Mutations in a minibinder modelled against a clostridial cupin domain

A tyrosine is the only aromatic residue in the target patch considered here, which otherwise mixes aliphatic side chains, charged groups and glycines across strands and loops. The target was a cupin domain-containing protein from Clostridia, and the binder was a helical miniprotein of 90 residues.

Target sequence: MIRRKDELTKVVGPIEGGKGNITRELLIEGDELKNQAKVFAKLSVPVGGSVGLHEHNKDYEVYYILSGKGEVLDGDKIVQVNEGDVVYAINTKHYIENIGDEELVFLAVIINL

Starting binder sequence: DEEEEMSEAERRREKRLMLRLLARRLERSKDAEEALATLQNLKKAADNREFQRFARMLMRMYEKNKESKDSKEIIRMMIEMVQEELKKLQ

Predicted complex (target, then binder):
Amino acid sequence: MIRRKDELTKVVGPIEGGKGNITRELLIEGDELKNQAKVFAKLSVPVGGSVGLHEHNKDYEVYYILSGKGEVLDGDKIVQVNEGDVVYAINTKHYIENIGDEELVFLAVIINL
Amino acid sequence: DEEEEMSEAERRREKRLMLRLLARRLERSKDAEEALATLQNLKKAADNREFQRFARMLMRMYEKNKESKDSKEIIRMMIEMVQEELKKLQ
């Protein structure tokens, strides 16, 4: 099965109490996730927008940065991430904020433990 | 280790992190209403009672000053208070 980019389900709105409206393009969804993942999506964060601070329990989240400039937590450090970088969050609070002047785009995957 | 039982050192580290995050977001706030929303989000997300008390103190400072001071001044006051609190944790 092939899903074309113009056929992706889009959900627009704030995420985890963050700033701005984030576009989620669902790459796979529903029964396609096979109860192994909660999220498998491409996220687009507007300038100044963010996914709010939240925590993962009994799952973990991975961001793969496709374009733009983001700010995240790495343990107790606040760090910048750029195209090609990977964020891995398990048993911790994390967020991502667009600190650039263009749209921040990344793949987001939440895997069940 | 149990997730409900945190040492004093762990609580202090968490408070420091939340304060650093708060300061960084306040520096980016466009106005005092955005700063207040940041306080509400971080207070709700934190499991740290000392940080929550500090956030409520900043919210009360906002309420006392919102009619008499502009957003720039209120944000500056918030940032100064956060930096002072961070110094206490060093």
């Amino acid at each position: 099965m092939i899903r074309r980019k113009d056929e992706l389900t889009k959900v627009v709105g704030p995420i985890e109490g963050g700033k701005g409206n984030i576009t989620r393009e669902l790459l796979i969804e529903g029964d396609e996730l096979k109860n192994q993942a909660k999220v498998f999506a491409k996220l687009s964060v507007p300038v100044g927008g963010s996914v709010g601070l939240h925590e993962h329990n009994k799952d973990y989240e991975v961001y793969y940065i496709l374009s733009g400039k983001g700010e995240v937590l790495d343990g107790d450090k606040i760090v910048q991430v750029n195209e090609g970088d990977v964020v891995y969050a398990i048993n911790t609070k994390h967020y991502i904020e667009n600190i650039g002047d263009e749209e921040l785009v990344f793949l987001a995957v939440i895997i069940n433990l | 280790d149990e997730e409900e039982e945190m040492s004093e050192a762990e609580r202090r580290r968490e408070k420091r992190l939340m304060l650093r995050l708060l300061a960084r977001r306040l520096e980016r706030s466009k106005d005092a209403e955005e700063a207040l929303a940041t306080l509400q989000n971080l207070k709700k997300a934190a499991d740290n009672r000392e940080f929550q008390r500090f956030a409520r103190m900043l919210m009360r400072m906002y309420e006392k000053n919102k009619e008499s001071k502009d957003s720039k001044e209120i944000i500056r006051m918030m940032i100064e208070m956060v930096q002072e609190e961070l110094k206490k944790l060093q």

All structures and outcomes described here were computed, and no affinity was measured. Each step applied one or more mutations to the current lead, the best design up to that point, and was compared with it. Mutations always refer to the binder. The starting design could not be placed on the target with confidence.

Step 1. The mutation p.Leu21Met, in helix 1, was predicted to weaken binding. It replaced a branched hydrophobic side chain with a longer, more flexible one. Neither version had a dependable position on the target, so no contact could account for the difference. The starting design remained the current lead.

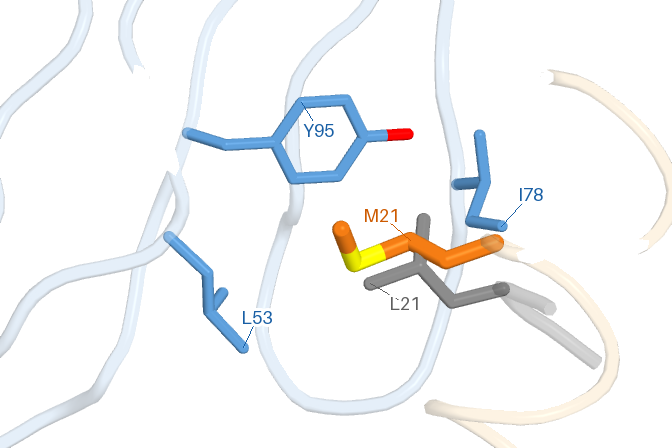
Close-up of p.Leu21Met with target Leu53, Ile78 and Tyr95, showing the old side chain in gray, the new one in orange and target residues in blue. Only one of the repeated predictions is pictured each time, with dashes for its possible hydrogen bonds; some don't hold up in repeat predictions, and the text doesn't count them.

Step 2. With p.Arg25Trp, one turn further along helix 1, predicted affinity rose sharply. The binder now adopted a well-defined placement, with Trp25 lying against target Tyr95 and forming a hydrogen bond to target Glu97. Tryptophan offers a broad, rigid ring and a hydrogen-bond donor, which probably suited this pairing of aromatic and acidic residues better than a flexible arginine did. The mutation was carried forward.

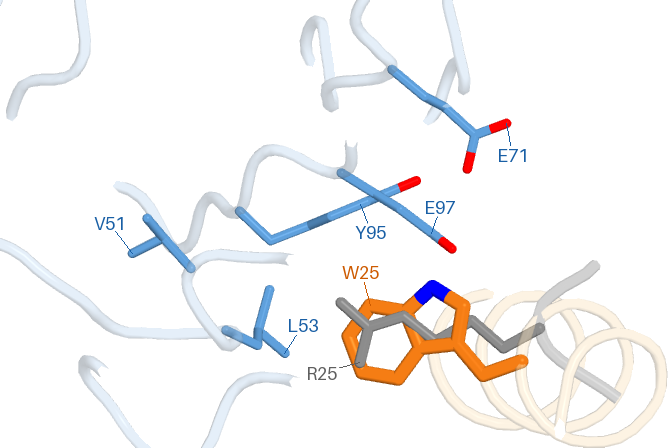
Close-up of p.Arg25Trp with target Val51, Leu53, Glu71, Tyr95 and Glu97.

Step 3. The mutation p.Arg11Lys, early in helix 1, left predicted binding about the same. Both side chains were positively charged, and neither engaged the target consistently. A salt bridge appeared elsewhere, between binder Asp47 and target Lys93, but brought no evident benefit. Arg11 was retained.

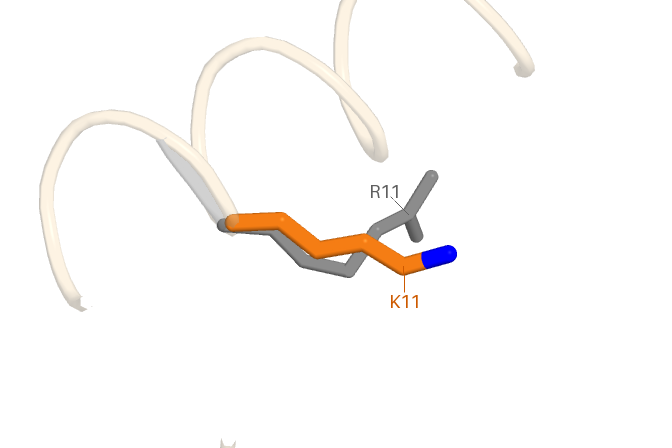
Close-up of p.Arg11Lys, with no target residue near enough to be drawn.

Step 4. After p.Arg24Ile in helix 1, the modelled interface deteriorated severely. Arg24 had rested against target Glu71 and Ile78, both on strands, and formed a salt bridge with Glu71. With isoleucine, the binder no longer docked reliably. Arginine can cover a hydrophobic neighbour with its aliphatic stem while its tip pairs with a carboxylate, and the short, uncharged isoleucine presumably could not fill both roles. The mutation was discarded.

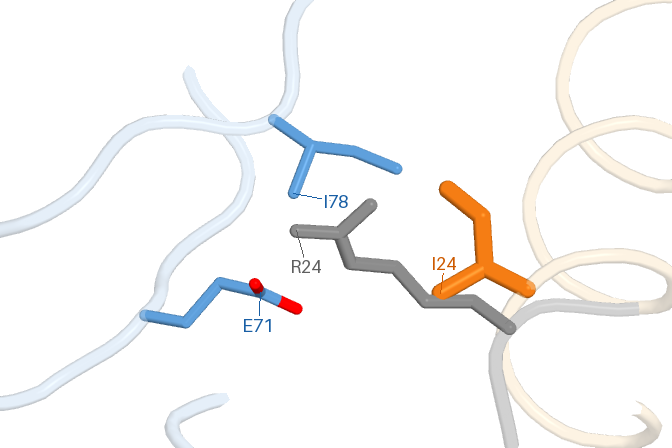
Close-up of p.Arg24Ile with target Glu71 and Ile78.

Step 5. Predicted affinity was essentially unchanged by p.Arg13Lys in helix 1. Like the arginine, Lys13 lay against the target loop residue Asp76 and formed a salt bridge with it, as expected of another long, basic side chain. Binder Leu21 lost its contact with target Leu73 at no apparent cost. The current lead was kept.

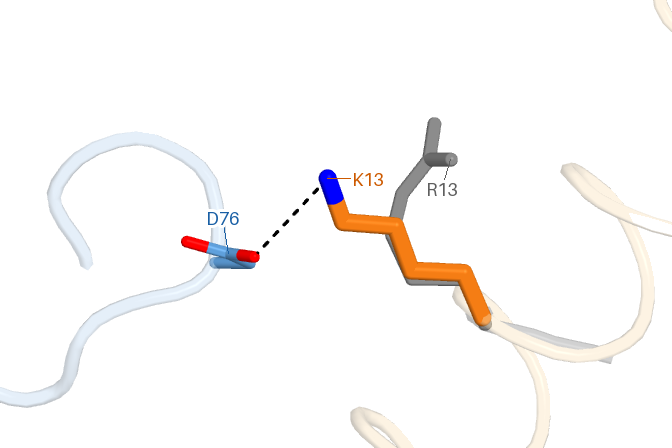
Close-up of p.Arg13Lys with target Asp76.

Step 6. The design carrying p.Arg28Tyr, late in helix 1, was predicted to bind far worse. Arg28 had formed salt bridges with target Glu71 and Glu97 and had also leaned against Glu97. The tyrosine variant had no reliable placement. Although tyrosine can donate a hydrogen bond, it cannot offset the charge of neighbouring carboxylates, which was the likely reason for the loss. Arg28 stayed.

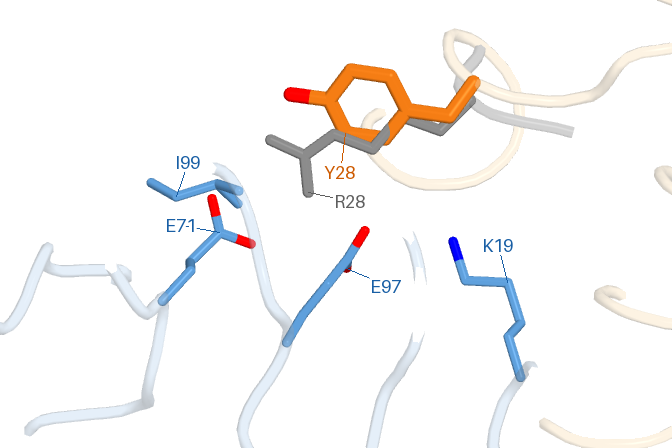
Close-up of p.Arg28Tyr with target Lys19, Glu71, Glu97 and Ile99.

Step 7. The mutation p.Ala37Ile, in helix 2, was predicted to strengthen binding. Ala37 had made no consistent contact, whereas the larger isoleucine just grazed the target loop at Gly17, Gly18 and Lys19. Binder Asn41, a turn away, gained contacts with target Gly52 and Leu53, although binder Asp47 also came near the similarly charged target Glu55. Given how lightly Ile37 touched, the benefit may have come from a closer seating of helix 2 as a whole. This design became the current lead.

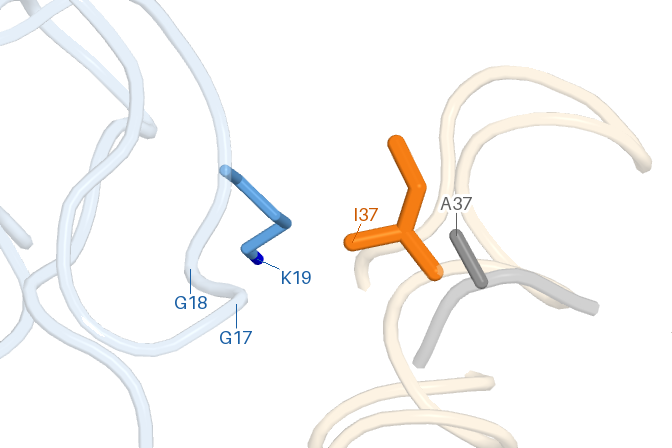
Close-up of p.Ala37Ile with target Gly17, Gly18 and Lys19.

Step 8. Combining p.Glu14Tyr in helix 1 with p.Glu34Ile, p.Ile37Ala and p.Asn41Asp in helix 2 made predicted affinity fall steeply. In the current lead, Glu14 had paired with target Lys93, Glu34 had lain against target Lys19, and Ile37 had skimmed the loop carrying that lysine. Asn41 had nestled against target Gly17, Gly52 and Leu53, with hydrogen bonds to the backbone of target Glu16 and Leu53. The variant could not be positioned with any certainty. Aspartate lacks the amide donor of asparagine, and removing acids near lysines may also have hurt, but the effects could not be separated. The return to Ala37 was unlikely to be the whole cause, since the earlier lead had docked with it. None of these mutations was kept.

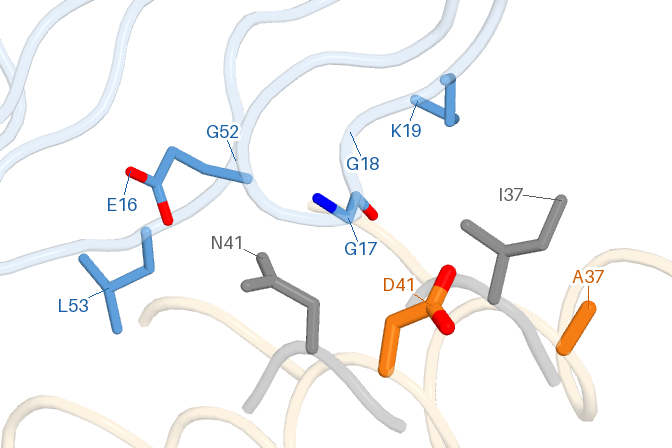
Close-up of p.Asn41Asp and p.Ile37Ala with target Glu16, Gly17, Gly18, Lys19, Gly52 and Leu53.

Step 9. The loop mutation p.Asp70Ser had no appreciable effect on the modelled interface. Neither residue held a contact with the target, so the charge removed here appeared to play little part in recognition. The current lead stood.

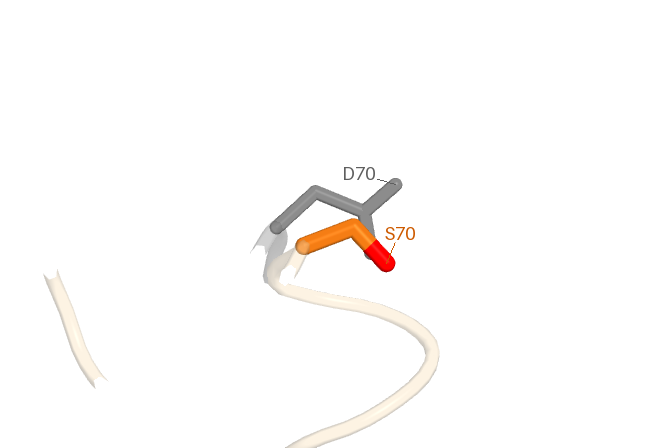
Close-up of p.Asp70Ser, with no target residue within drawing range.

Step 10. With p.Ala46Pro, in the loop after helix 2, the binder was predicted to bind much worse. Alanine and proline each only brushed target Lys93, but binder Leu21 and Asn41 both stopped resting against target Leu53. The close approach of binder Asp47 to target Glu55 also disappeared, without making up for this. Proline restricts the backbone and lacks an amide hydrogen, so it may have altered the end of helix 2 and loosened the fit around Leu53. Ala46 was retained.

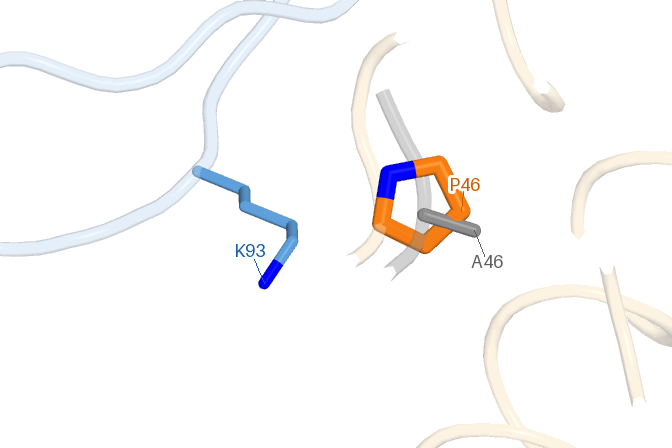
Close-up of p.Ala46Pro with target Lys93.

Step 11. Together, p.Arg20Val, p.Leu21Val and p.Arg28Tyr in helix 1 and p.Ala45Phe in helix 2 were predicted to weaken binding greatly. Arg20 had formed a hydrogen bond to the backbone of target Asp76, and Leu21 had sat among target Leu53, Ile78 and Tyr95. Arg28 had bridged target Glu71 and Glu97, while Ala45 had adjoined Leu53. No trustworthy placement remained. The Arg28 mutation had been enough to cause this in the earlier lead at step 6, so the effects of the shorter valines and the bulky phenylalanine could not be judged. The set was dropped.

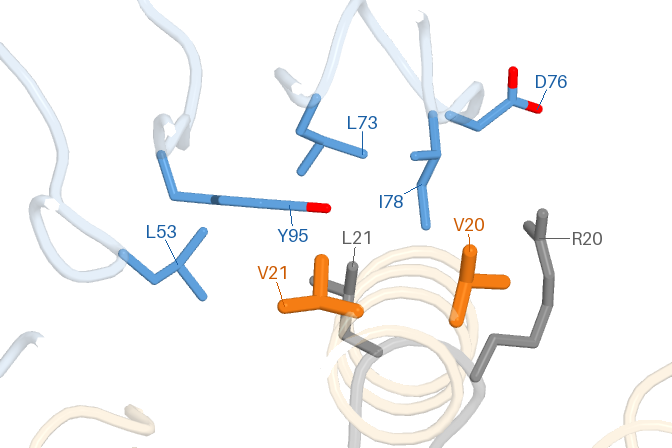
Close-up of p.Leu21Val and p.Arg20Val with target Leu53, Leu73, Asp76, Ile78 and Tyr95.

Step 12. The modelled interface deteriorated markedly with p.Met18Leu in helix 1. Met18 had fitted against target Leu53, which Leu18 scarcely reached. Binder Leu21 also lost contact with Leu53, and binder Glu34 with target Lys19, while the backbone hydrogen bond from binder Asn41 to target Glu16 gave way to one with target Gly17. Both side chains were hydrophobic, so the longer reach and unbranched shape of methionine were probably what mattered. Met18 was kept.

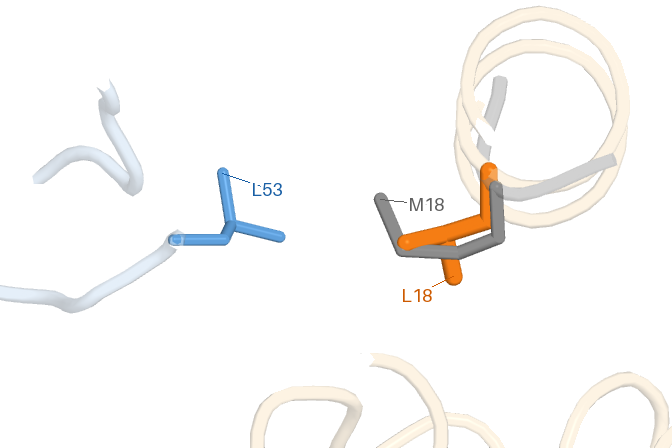
Close-up of p.Met18Leu with target Leu53.

Step 13. A large fall in predicted affinity followed p.Asp1Asn at the N-terminus, p.Glu14Gln and p.Met18Gln in helix 1, and p.Glu34Ala in helix 2. Asp1 had held no contact, but Glu14 had formed a salt bridge with target Lys93, Met18 had covered part of target Leu53, and Glu34 had lain along target Lys19. The variant lacked a well-defined binding position. Glutamine would neutralize position 14 and put a polar amide beside a hydrophobic residue at position 18, while alanine would shorten position 34. Any of these could have contributed, and the current lead was unchanged.

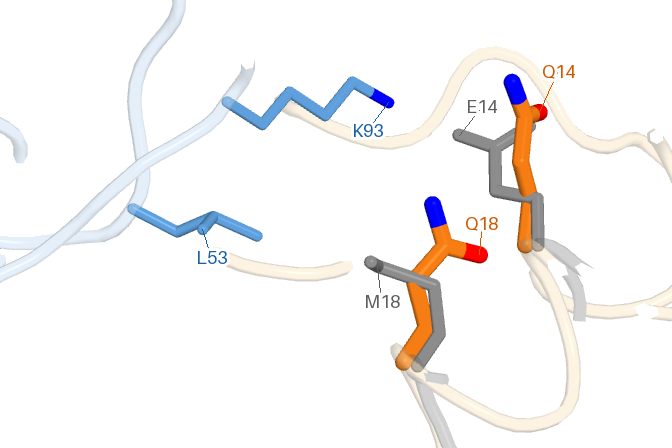
Close-up of p.Met18Gln and p.Glu14Gln with target Leu53 and Lys93.

Step 14. The design with p.Arg13Tyr in helix 1 was predicted to bind about as well as the current lead. Tyr13 lay against target Asp76 and formed a hydrogen bond with it in place of the arginine's salt bridge. Together with step 5, this suggested that the position did not require a positive charge. The hydrogen bond between binder Trp25 and target Glu97 was also lost, hinting that the tryptophan's value lay mainly in its ring. The mutation was not adopted.

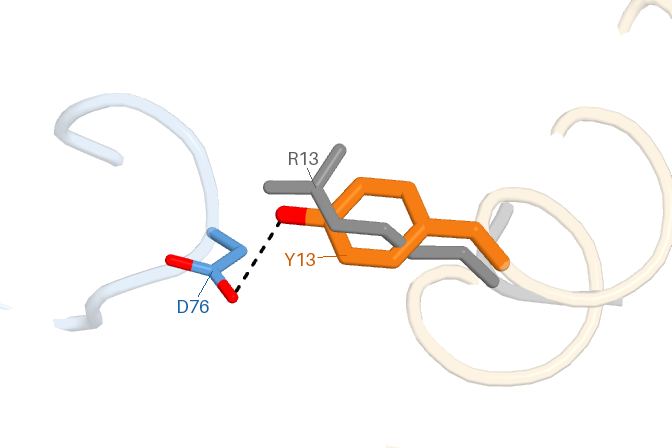
Close-up of p.Arg13Tyr with target Asp76.

Step 15. Predicted binding held steady with p.Glu8Pro, near the start of helix 1. Neither side chain engaged the target. Proline is often tolerated in the first turn of a helix, and this one, unlike that of step 10, lay away from the interface. Glu8 remained.

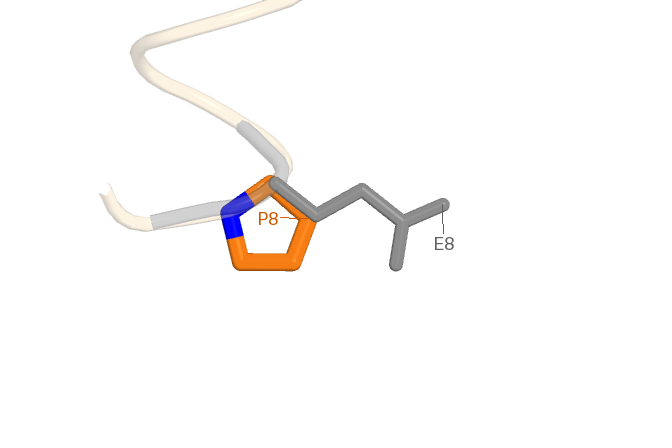
Close-up of p.Glu8Pro, with no target residue close enough to appear.

Step 16. With p.Glu2Lys and p.Ser7Thr in the N-terminal loop, p.Arg16Glu in helix 1 and p.Met61Val in helix 3, the modelled interface improved. None of the original residues had made a lasting contact, and of the replacements only Lys2 did. It formed a salt bridge with target Glu55, though it also approached the positive charge of target Lys93. The new ion pair was a plausible source of the gain, but it was not tested alone, and the other mutations may have acted through the binder's fold or charge distribution. All four were carried forward.

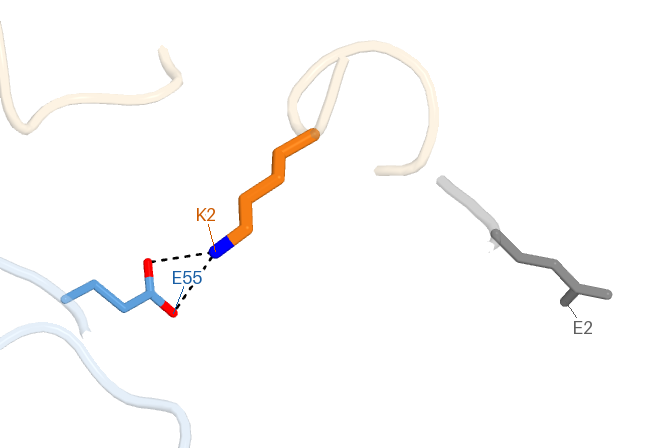
Close-up of p.Glu2Lys with target Glu55, with the old binder superimposed on the new pose.

Step 17. The mutation p.Leu21Phe, in helix 1, was predicted to weaken binding drastically. Leu21 had occupied the space among target Leu53, Ile78 and Tyr95, and with phenylalanine the binder lost its defined placement. The rigid ring may have been too bulky there. Methionine had also fared worse, albeit before the binder docked reliably, which was consistent with a preference for the shape of leucine over hydrophobicity alone. The mutation was discarded.

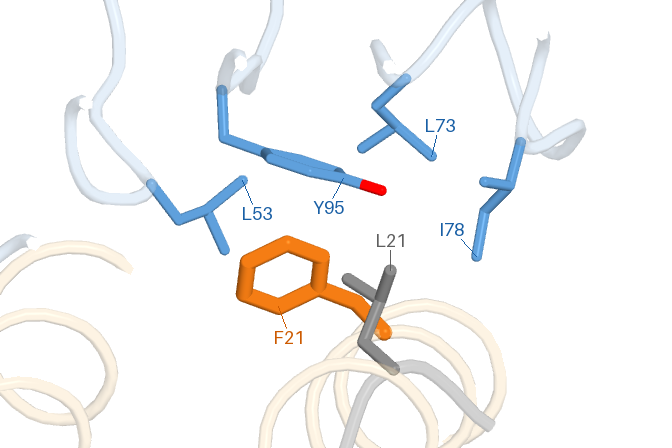
Close-up of p.Leu21Phe with target Leu53, Leu73, Ile78 and Tyr95.

The best design overall came from step 16 and carried p.Glu2Lys, p.Ser7Thr, p.Arg16Glu, p.Arg25Trp, p.Ala37Ile and p.Met61Val. It was predicted to bind far better than the starting design, and its interface was modelled with confidence.

Final binder sequence: DKEEEMTEAERRREKELMLRLLARWLERSKDAEEALITLQNLKKAADNREFQRFARMLMRVYEKNKESKDSKEIIRMMIEMVQEELKKLQ

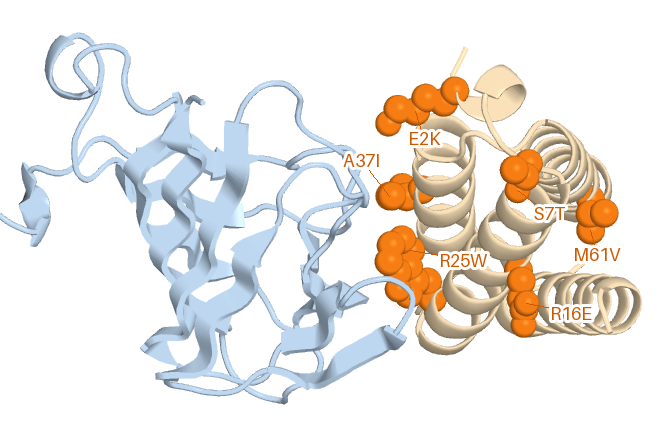
The whole final complex, with the target in pale blue, the binder in pale orange and side chains that differ from the start as orange spheres.

For this target, the predictions favored a closely fitted hydrophobic centre. Target Leu53 was surrounded by binder Met18, Leu21, Asn41, Leu42 and Ala45, with methionine preferred at position 18 and leucine at position 21, which also met target Ile78 and Tyr95. The largest predicted gain came from setting tryptophan at binder position 25 against Tyr95. Beside this centre, the acidic pair of target Glu71 and Glu97 favored long, positive side chains, supplied by binder Arg24 and Arg28. Isoleucine was preferred to alanine at binder position 37, although it made no notable contact in the final model.

Other contacts were present but not tested individually. Binder Leu17 lay against target Leu73 and Asp76, binder Glu34 against target Lys19, and binder Arg20 and Asn41 formed hydrogen bonds to the target backbone. Binder Glu14 and Asp47 paired with target Lys93, and binder Lys2 with target Glu55. Binder positions 8, 11, 13 and 70 tolerated the replacements tried. The predictions argued against uncharged replacements for Arg24 or Arg28, proline at binder position 46, and even conservative-looking hydrophobic exchanges at positions 18 and 21, where the binder met target Leu53.